# Nanobody design against an Archaeoglobus ArnR1-like protein

The target is an ArnR1-like winged helix-turn-helix domain-containing protein from Archaeoglobus.

Target sequence, possibly a single domain: MAEMRRSKIEIMAEILQTCSGNGVNITKIVYRVNLNSKVAQDYINCLLKEGFIEPVTDGKRTKYRTTEKGREFIQKFSEIEEDLQALKNAVENSIF

Starting nanobody, numbered sequentially along the chain: EVQLVESGGGLVQAGGSLRLSCVASGIWGDFNVLAWYRQPPGNERDWVATIIGVYKLYADSVKGRFTVSRDNAKNTLYLQMNSLEPEDTATYYCWDENRDIWGQGTLVTVSS

A model of the two together, with the target as the first chain:
Amino acid sequence: MAEMRRSKIEIMAEILQTCSGNGVNITKIVYRVNLNSKVAQDYINCLLKEGFIEPVTDGKRTKYRTTEKGREFIQKFSEIEEDLQALKNAVENSIF
Amino acid sequence: EVQLVESGGGLVQAGGSLRLSCVASGIWGDFNVLAWYRQPPGNERDWVATIIGVYKLYADSVKGRFTVSRDNAKNTLYLQMNSLEPEDTATYYCWDENRDIWGQGTLVTVSS
Repeated sequence: MAEMRRSKIEIMAEILQTCSGNGVNITKIVYRVNLNSKVAQDYINCLLKEGFIEPVTDGKRTKYRTTEKGREFIQKFSEIEEDLQALKNAVENSIF
Repeated sequence: EVQLVESGGGLVQAGGSLRLSCVASGIWGDFNVLAWYRQPPGNERDWVATIIGVYKLYADSVKGRFTVSRDNAKNTLYLQMNSLEPEDTATYYCWDENRDIWGQGTLVTVSS
């Protein structure tokens, strides 16, 4: 329950994962990342500006696709989260 | 309420050039998704170009001939059309994807 609120970095990582592959439009980001449209747009703008996602289109609504920079971030973030969870488990299993 | 007004259409000979403008009554942010579409006579509306921030995307049929741009100070979207072909004949529309609003269209006729 304490982990229900996500940090901004966790939300950015979720968006990057959601936009992996061929990309998705903002409606799918809103739905899958559980954001309102205004907040989702703010995150998308930041990720576009910093080069973590890129726009693509085939004549329909704009999709956003995670770049190589974004994929590298997801990988590093996932590795850090695994280490943090292992440390958290070690502390919680401590009788001390 | 934000409105979009296209202008610059007309009759031009094949090989010629035109510049279309789309003026918005509201303000566009840097990352508004702005696009040009066209509807050839008797056909459905086709995507032409999109601009978002520094990104410019083009349909294959217009790459190298058309350039999308914007002037934030004038709140205006442009489409520079070079090397026009009769197949480019259409009504051209601008679209603000974020607001889901369309302009009224401007007719471009390219004669052979």

All structures and outcomes here are computed rather than measured, and real binding may differ.

1. The first mutant combines F31V in CDR1 with D100G in CDR3. The binder's F31 rests against N45, L48 and K49 on a target helix, and its D100 forms a salt bridge with target R61. With these replacements, predicted affinity falls. V31 reaches only N45, G100 makes no lasting contact, and binder E97 loses its backbone hydrogen bond to R61. Reduced helix coverage and a looser hold on R61 are both plausible causes.

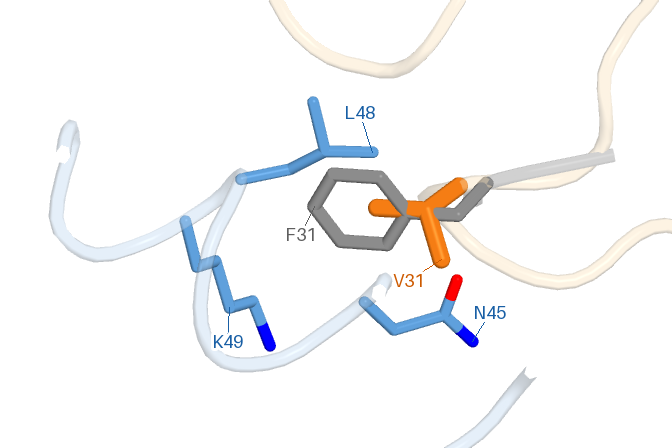
F31V beside target N45, L48 and K49, with the old side chain in gray, the new one in orange and target residues in blue. Dashes in these pictures mark polar contacts in a single prediction; the text counts only contacts that most of the models share.

2. V33D puts a charge in CDR1, where the binder's valine only grazes target T62 and Y64. The mutant is predicted to bind far more weakly than the running best, still the starting design. No reliable binding pose emerges. The valine's faint contacts explain little, but a carboxylate may be costly to shield from water here.

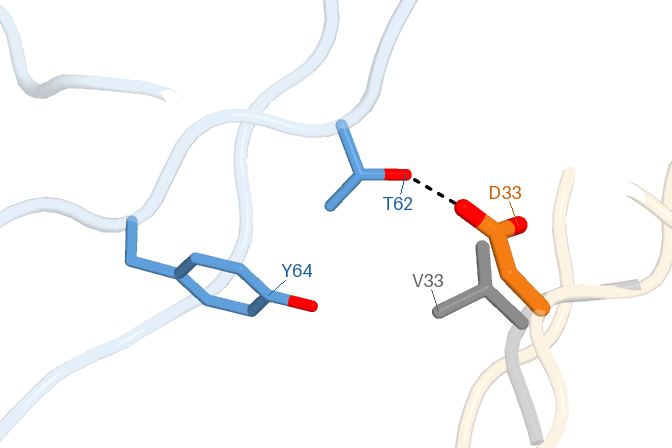
V33D with target T62 and Y64.

3. Y55P in CDR2 is paired with E97D in CDR3. Binder Y55 lies against target L48, E54 and P55 and hydrogen bonds to the L48 backbone. Binder E97 packs against target R61 and T62, bonding to R61 through its own backbone and to both the backbone and side chain of T62. The pair greatly weakens the modelled interaction. The complex cannot be placed with confidence, and either the lost ring or the shortened acid could be responsible.

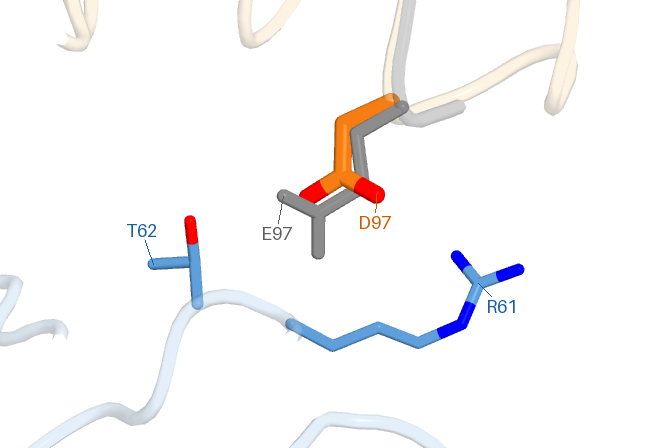
E97D with target R61 and T62, the mutant overlaid on the earlier design's pose.

4. D100F exchanges the binder's salt bridge partner for target R61 for an aromatic ring. The predicted effect on binding is neutral, and the replacement is not kept. F100 packs against R61, while binder E97 again loses its backbone bond to that arginine. Rings sit well against arginine side chains, so packing may compensate for the lost charge pair.

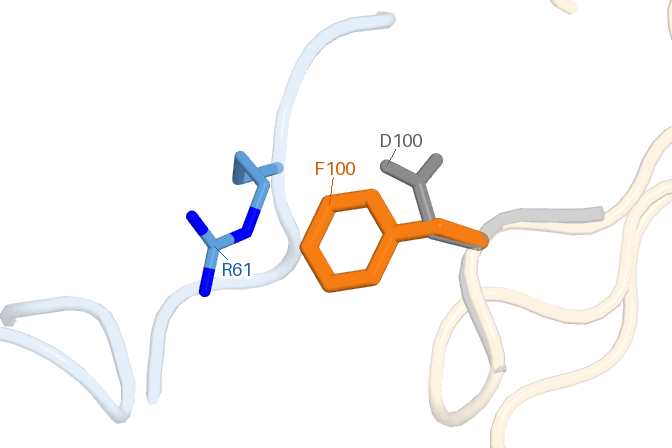
D100F with target R61.

5. F31Y and V33P both alter CDR1, where binder F31 covers target N45, L48 and K49 and V33 skims T62 and Y64. Introduced into the running best, they produce no net change in predicted binding and are set aside. Y31 and P33 reproduce the old contacts. Tyrosine preserves the ring, and proline, unlike aspartate, probably fits because it is compact and nonpolar like valine.

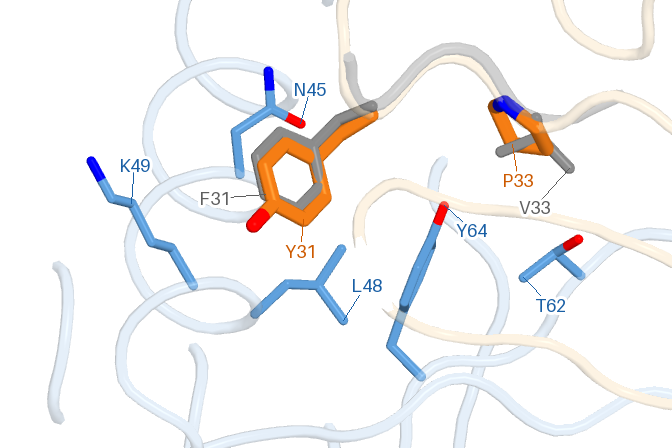
F31Y and V33P with target N45, L48, K49, T62 and Y64.

6. E97D now appears alone, shortening the binder side chain that packs against target R61 and T62 and hydrogen bonds to T62. Predicted affinity drops sharply. No dependable pose is found, so this replacement alone could account for the result of mutant 3. Since the charge is unchanged, the likely problem is reach: glutamate's extra methylene appears necessary to position the carboxylate at T62.

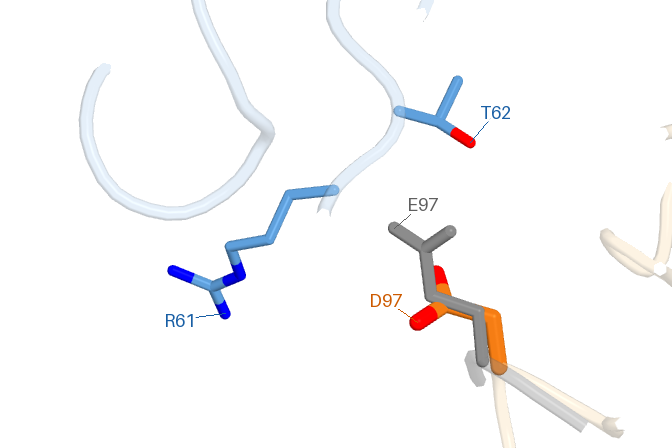
E97D with target R61 and T62.

7. L57W enlarges a CDR2 residue that touches P55 and V56 on a target strand. The mutant is predicted to be comparable to the running best and is not adopted. W57 extends to target T57, binder V33 and T50 gain packing on target T62 and T57 respectively, and binder W47 shifts from target T57 to D58. Binder Y55 loses its bond to the target L48 backbone, so gains and losses may cancel.

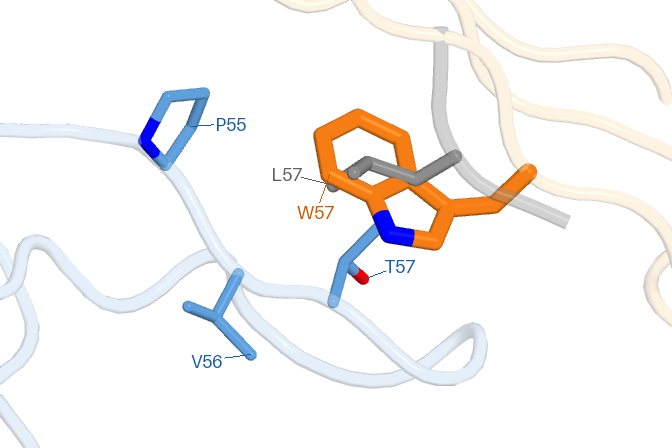
L57W with target P55, V56 and T57.

8. Y55V removes the CDR2 ring that packs against target L48, E54 and P55 and bonds to the L48 backbone. This weakens the predicted interaction. V55 keeps L48 and P55 but loses E54 and the hydrogen bond, and binder L57 slips off target V56. A short, branched side chain probably covers this strand less well than a flat ring.

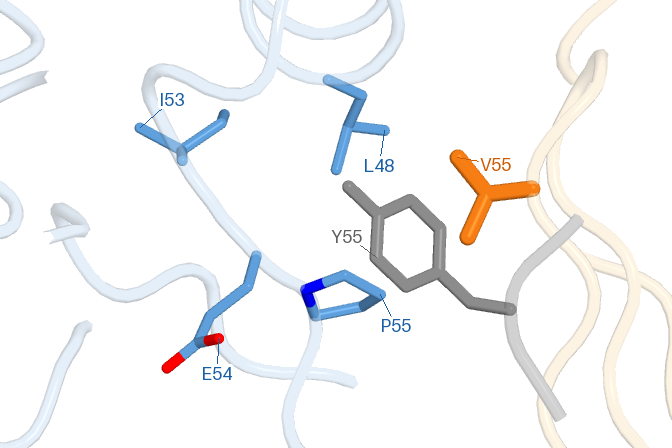
Y55V with target L48, I53, E54 and P55.

9. N98W replaces a CDR3 asparagine that hydrogen bonds to target Q41. The predicted effect is favorable, and this mutant becomes the running best. W98 packs against Q41 and N45 on the target helix, and binder I52 gains contact with target Y64, although binder Y55 loses its bond to L48. The broad indole likely buries enough surface to outweigh the lost polar contacts.

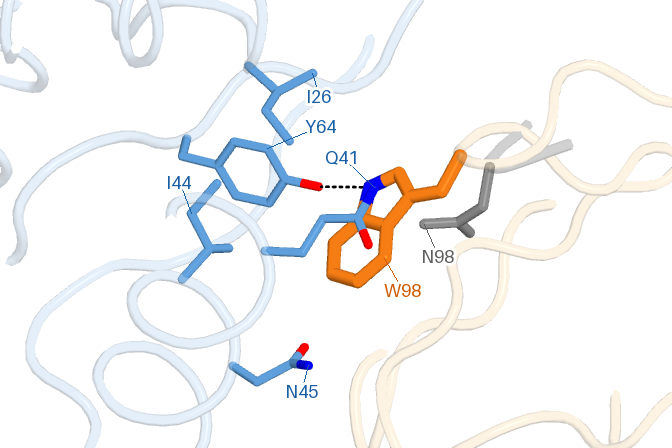
N98W with target I26, Q41, I44, N45 and Y64.

10. V33P returns, this time with L57F. In the running best, binder V33 brushes target T62 and Y64, while binder L57 touches target P55, V56 and T57. Together the replacements produce a gain in predicted binding, and both are carried forward. P33 and F57 keep those partners, but their binder neighbors rearrange: W47 moves from target T57 to D58, T50 picks up target T57, and I52 trades target L48 and Y64 for T62. A better fit along the target's strand and loop is plausible, though neither replacement can be credited separately.

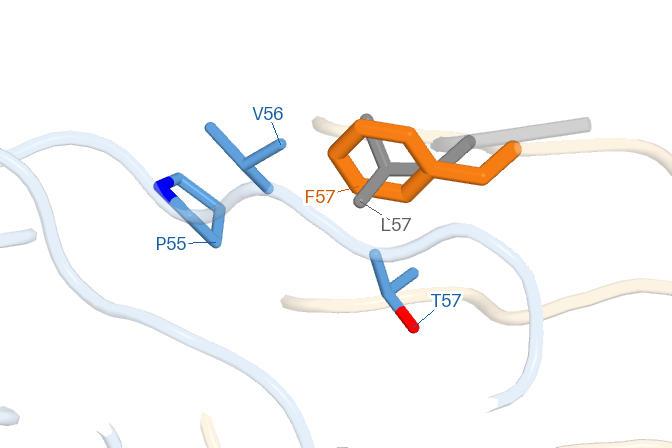
L57F with target P55, V56 and T57.

11. D30P in CDR1 accompanies E97D. Binder D30 has no persistent target contact, whereas E97 holds target R61 and T62. Predicted affinity falls steeply. P30 touches target N45 and binder P33 settles against T62. D97 bonds to the T62 backbone and gains a backbone bond and salt bridge to R61, but misses the T62 side chain. Binder D100 loses its own bridge to R61, and binder Y55 leaves target E54. As in mutant 6, the shorter acid is the likely culprit, here apparently engaging R61 at the expense of other contacts.

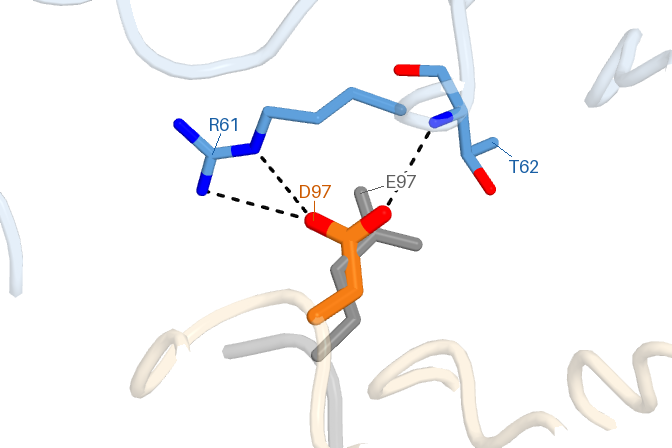
E97D with target R61 and T62.

12. F57H and W98S change CDR2 and CDR3 together. Binder F57 covers target P55, V56 and T57, and W98 now nestles against target I26, Q41 and I44 with a hydrogen bond to Y64. The mutant is predicted to be weaker than the running best. H57 loses V56, and S98 only just reaches Q41. Both replacements remove hydrophobic surface, which probably explains the decline, though their shares are unknown.

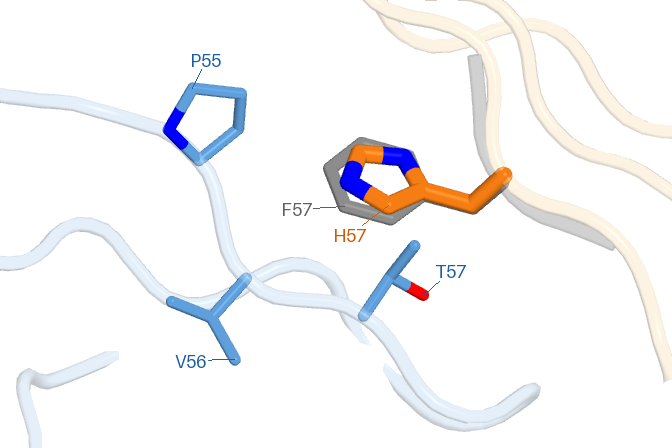
F57H with target P55, V56 and T57.

13. F57S is combined with E97D, altering the binder ring over target P55, V56 and T57 and the glutamate at target R61 and T62. The pair severely weakens the modelled interaction. S57 scarcely meets target T57, and D97 again forms a salt bridge with R61 while missing the T62 side chain. Binder P33 gains T62, but binder Y55, W98 and D100 lose their links to target E54, I44 and R61 respectively. E97D is already damaging alone, so the serine's cost cannot be read from this mutant.

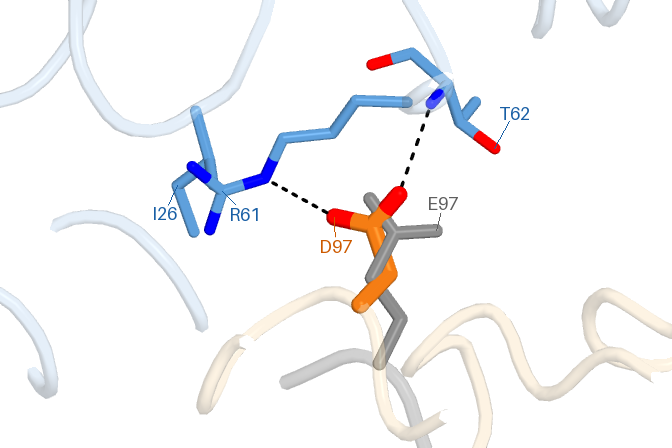
E97D with target I26, R61 and T62.

14. Y55F removes the hydroxyl from the binder tyrosine, which now packs against target E54 and P55. The predicted effect is neutral, and tyrosine stays. F55 retains P55 but not E54. Taken with mutant 8, this suggests that the ring matters more than its hydroxyl.

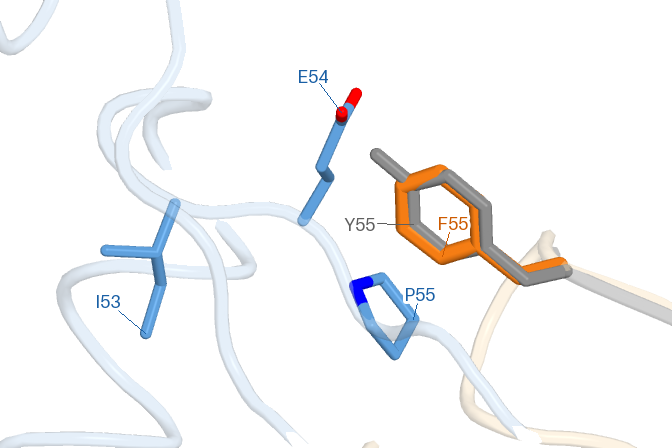
Y55F with target I53, E54 and P55.

15. Y55V is paired with D100N, replacing the binder ring at target E54 and P55 and neutralizing the salt bridge partner of target R61. Introduced into the running best, they produce a loss in predicted binding. V55 is almost out of reach of P55, and N100 finds no stable partner. Y55V was unfavorable alone on the starting design, so the missing ring may suffice to explain this, and the cost of D100N remains uncertain.

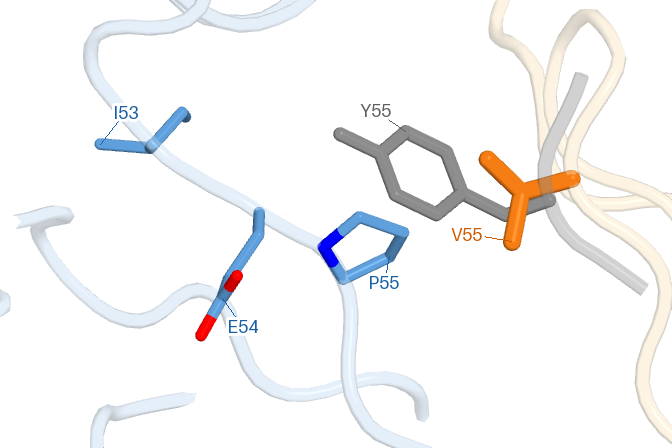
Y55V with target I53, E54 and P55.

16. F31N makes a CDR1 position small and polar. Binder F31 packs against target N45, L48 and K49, and its backbone now hydrogen bonds to N45. Predicted affinity holds steady, and the running best is unchanged. N31 gives up K49 but still touches N45 and L48, with a side-chain hydrogen bond to N45. That bond may make up for the reduced packing, so a ring does not appear essential here.

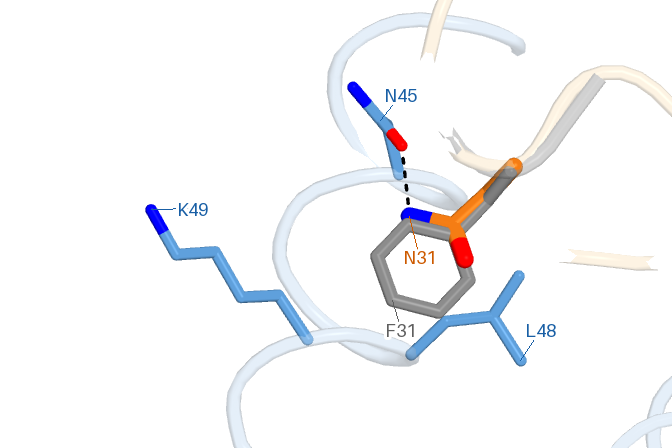
F31N with target N45, L48 and K49.

17. F31I and E97L place aliphatic side chains where binder F31 meets target N45, L48 and K49 and binder E97 meets target R61 and T62. The mutant is predicted to bind much more weakly than the running best. Its pose is too uncertain to assign contacts. Leucine cannot supply the glutamate's side-chain hydrogen bonds, making E97L the likelier cause, but F31I may contribute.

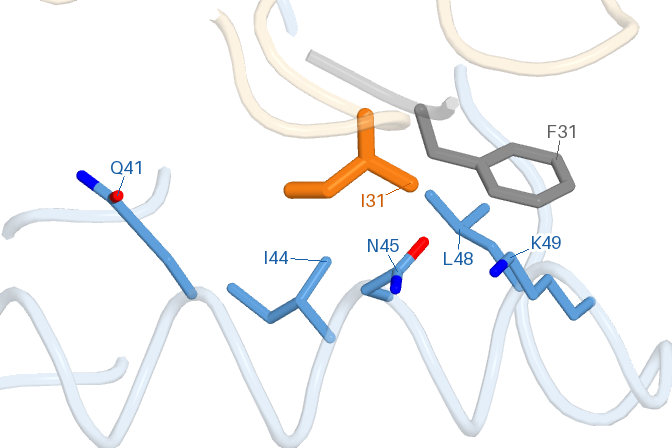
F31I with target Q41, I44, N45, L48 and K49.

18. Y55F and F57I alter neighboring CDR2 rings. Binder Y55 contacts target E54 and P55, and binder F57 spans target P55, V56 and T57. The pair weakens the predicted interaction by a large margin. F55 keeps target P55, while I57 touches only target T57. Because Y55F alone is neutral on this same design, the loss points to F57I, at least in this combination. Isoleucine branches close to the backbone and probably cannot extend over the strand as leucine and the larger rings do.

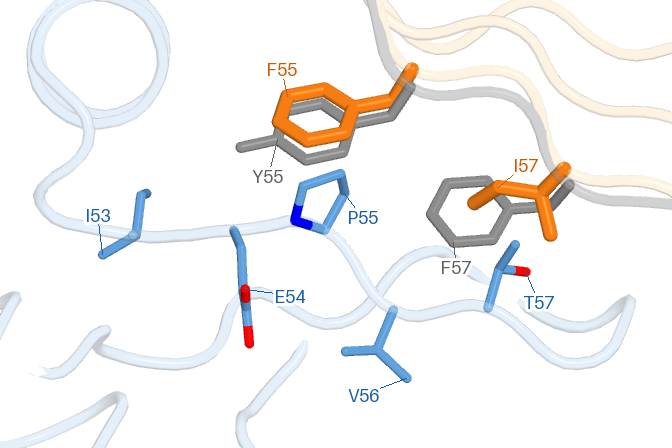
F57I and Y55F with target I53, E54, P55, V56 and T57.

19. F31W enlarges the binder ring at target N45, L48 and K49, and I52V trims a CDR2 residue touching target P55 and T62. The predicted effect is favorable, and both replacements enter the running best. W31 keeps the helix packing without the backbone bond to N45. V52 retains target P55 and gives up T62, which binder P33 now contacts. The indole may cover the helix more fully, or valine may let the binder seat more closely, but the contacts do not settle which matters.

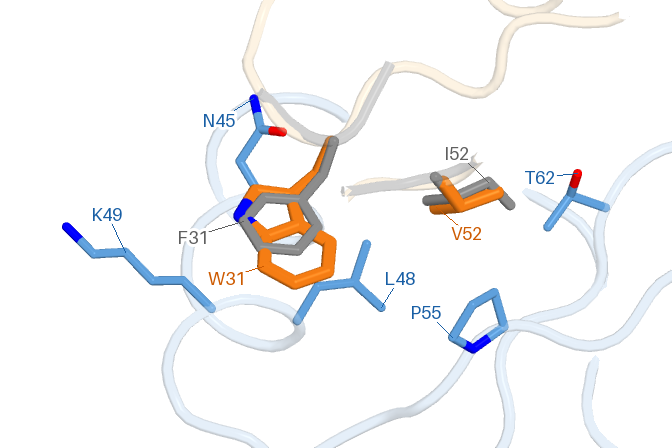
F31W and I52V with target N45, L48, K49, P55 and T62.

Mutant 19 is the best design overall. It carries F31W, V33P, I52V, L57F and N98W, has a confidently modelled interface, and is predicted to bind far better than the starting nanobody.

Final sequence: EVQLVESGGGLVQAGGSLRLSCVASGIWGDWNPLAWYRQPPGNERDWVATIVGVYKFYADSVKGRFTVSRDNAKNTLYLQMNSLEPEDTATYYCWDEWRDIWGQGTLVTVSS

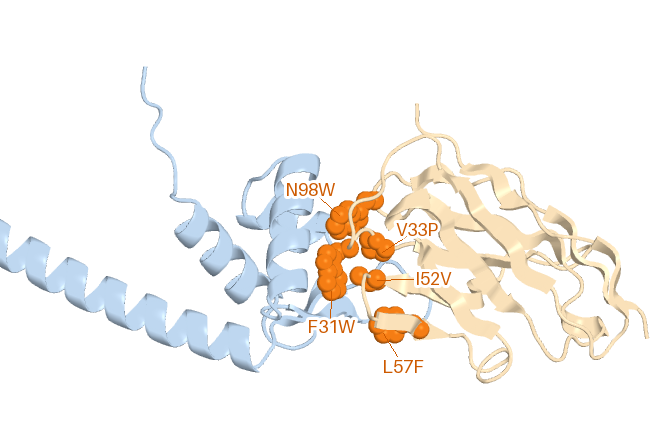
The final complex, with the target in pale blue, the binder in pale orange and side chains that differ from the start as orange spheres.

At the target loop bearing R61 and T62, the predictions favor glutamate at binder position 97, apparently for both its length and its hydrogen bonding. Every mutant with aspartate or leucine there fares far worse. Binder W95 and D100 also engage R61, and phenylalanine can substitute at 100. Framework Y37 bonds to the target G59 backbone, W47 packs on target D58 and G59, and CDR2 T50 meets target T57, although these positions and W95 remain untested.

Along the target strand at P55 and V56, the predictions favor tyrosine or phenylalanine at binder position 55 and a far-reaching hydrophobic side chain at 57, with phenylalanine in the best design. Valine at 55 and isoleucine at 57 are best avoided. Proline at 55 and histidine or serine at 57 appear only in weaker double mutants. Valine serves at binder position 52, and position 33 suits compact, nonpolar valine or proline rather than aspartate.

On the target's helices, the predictions favor tryptophan at binder position 98, packed against I26, Q41, I44 and N45 and hydrogen bonded to Y64 on the nearby strand. Binder position 31, facing target N45, L48 and K49, accepts an aromatic ring or a hydrogen-bonding asparagine, whereas valine and isoleucine occur there only in pairs predicted to weaken binding.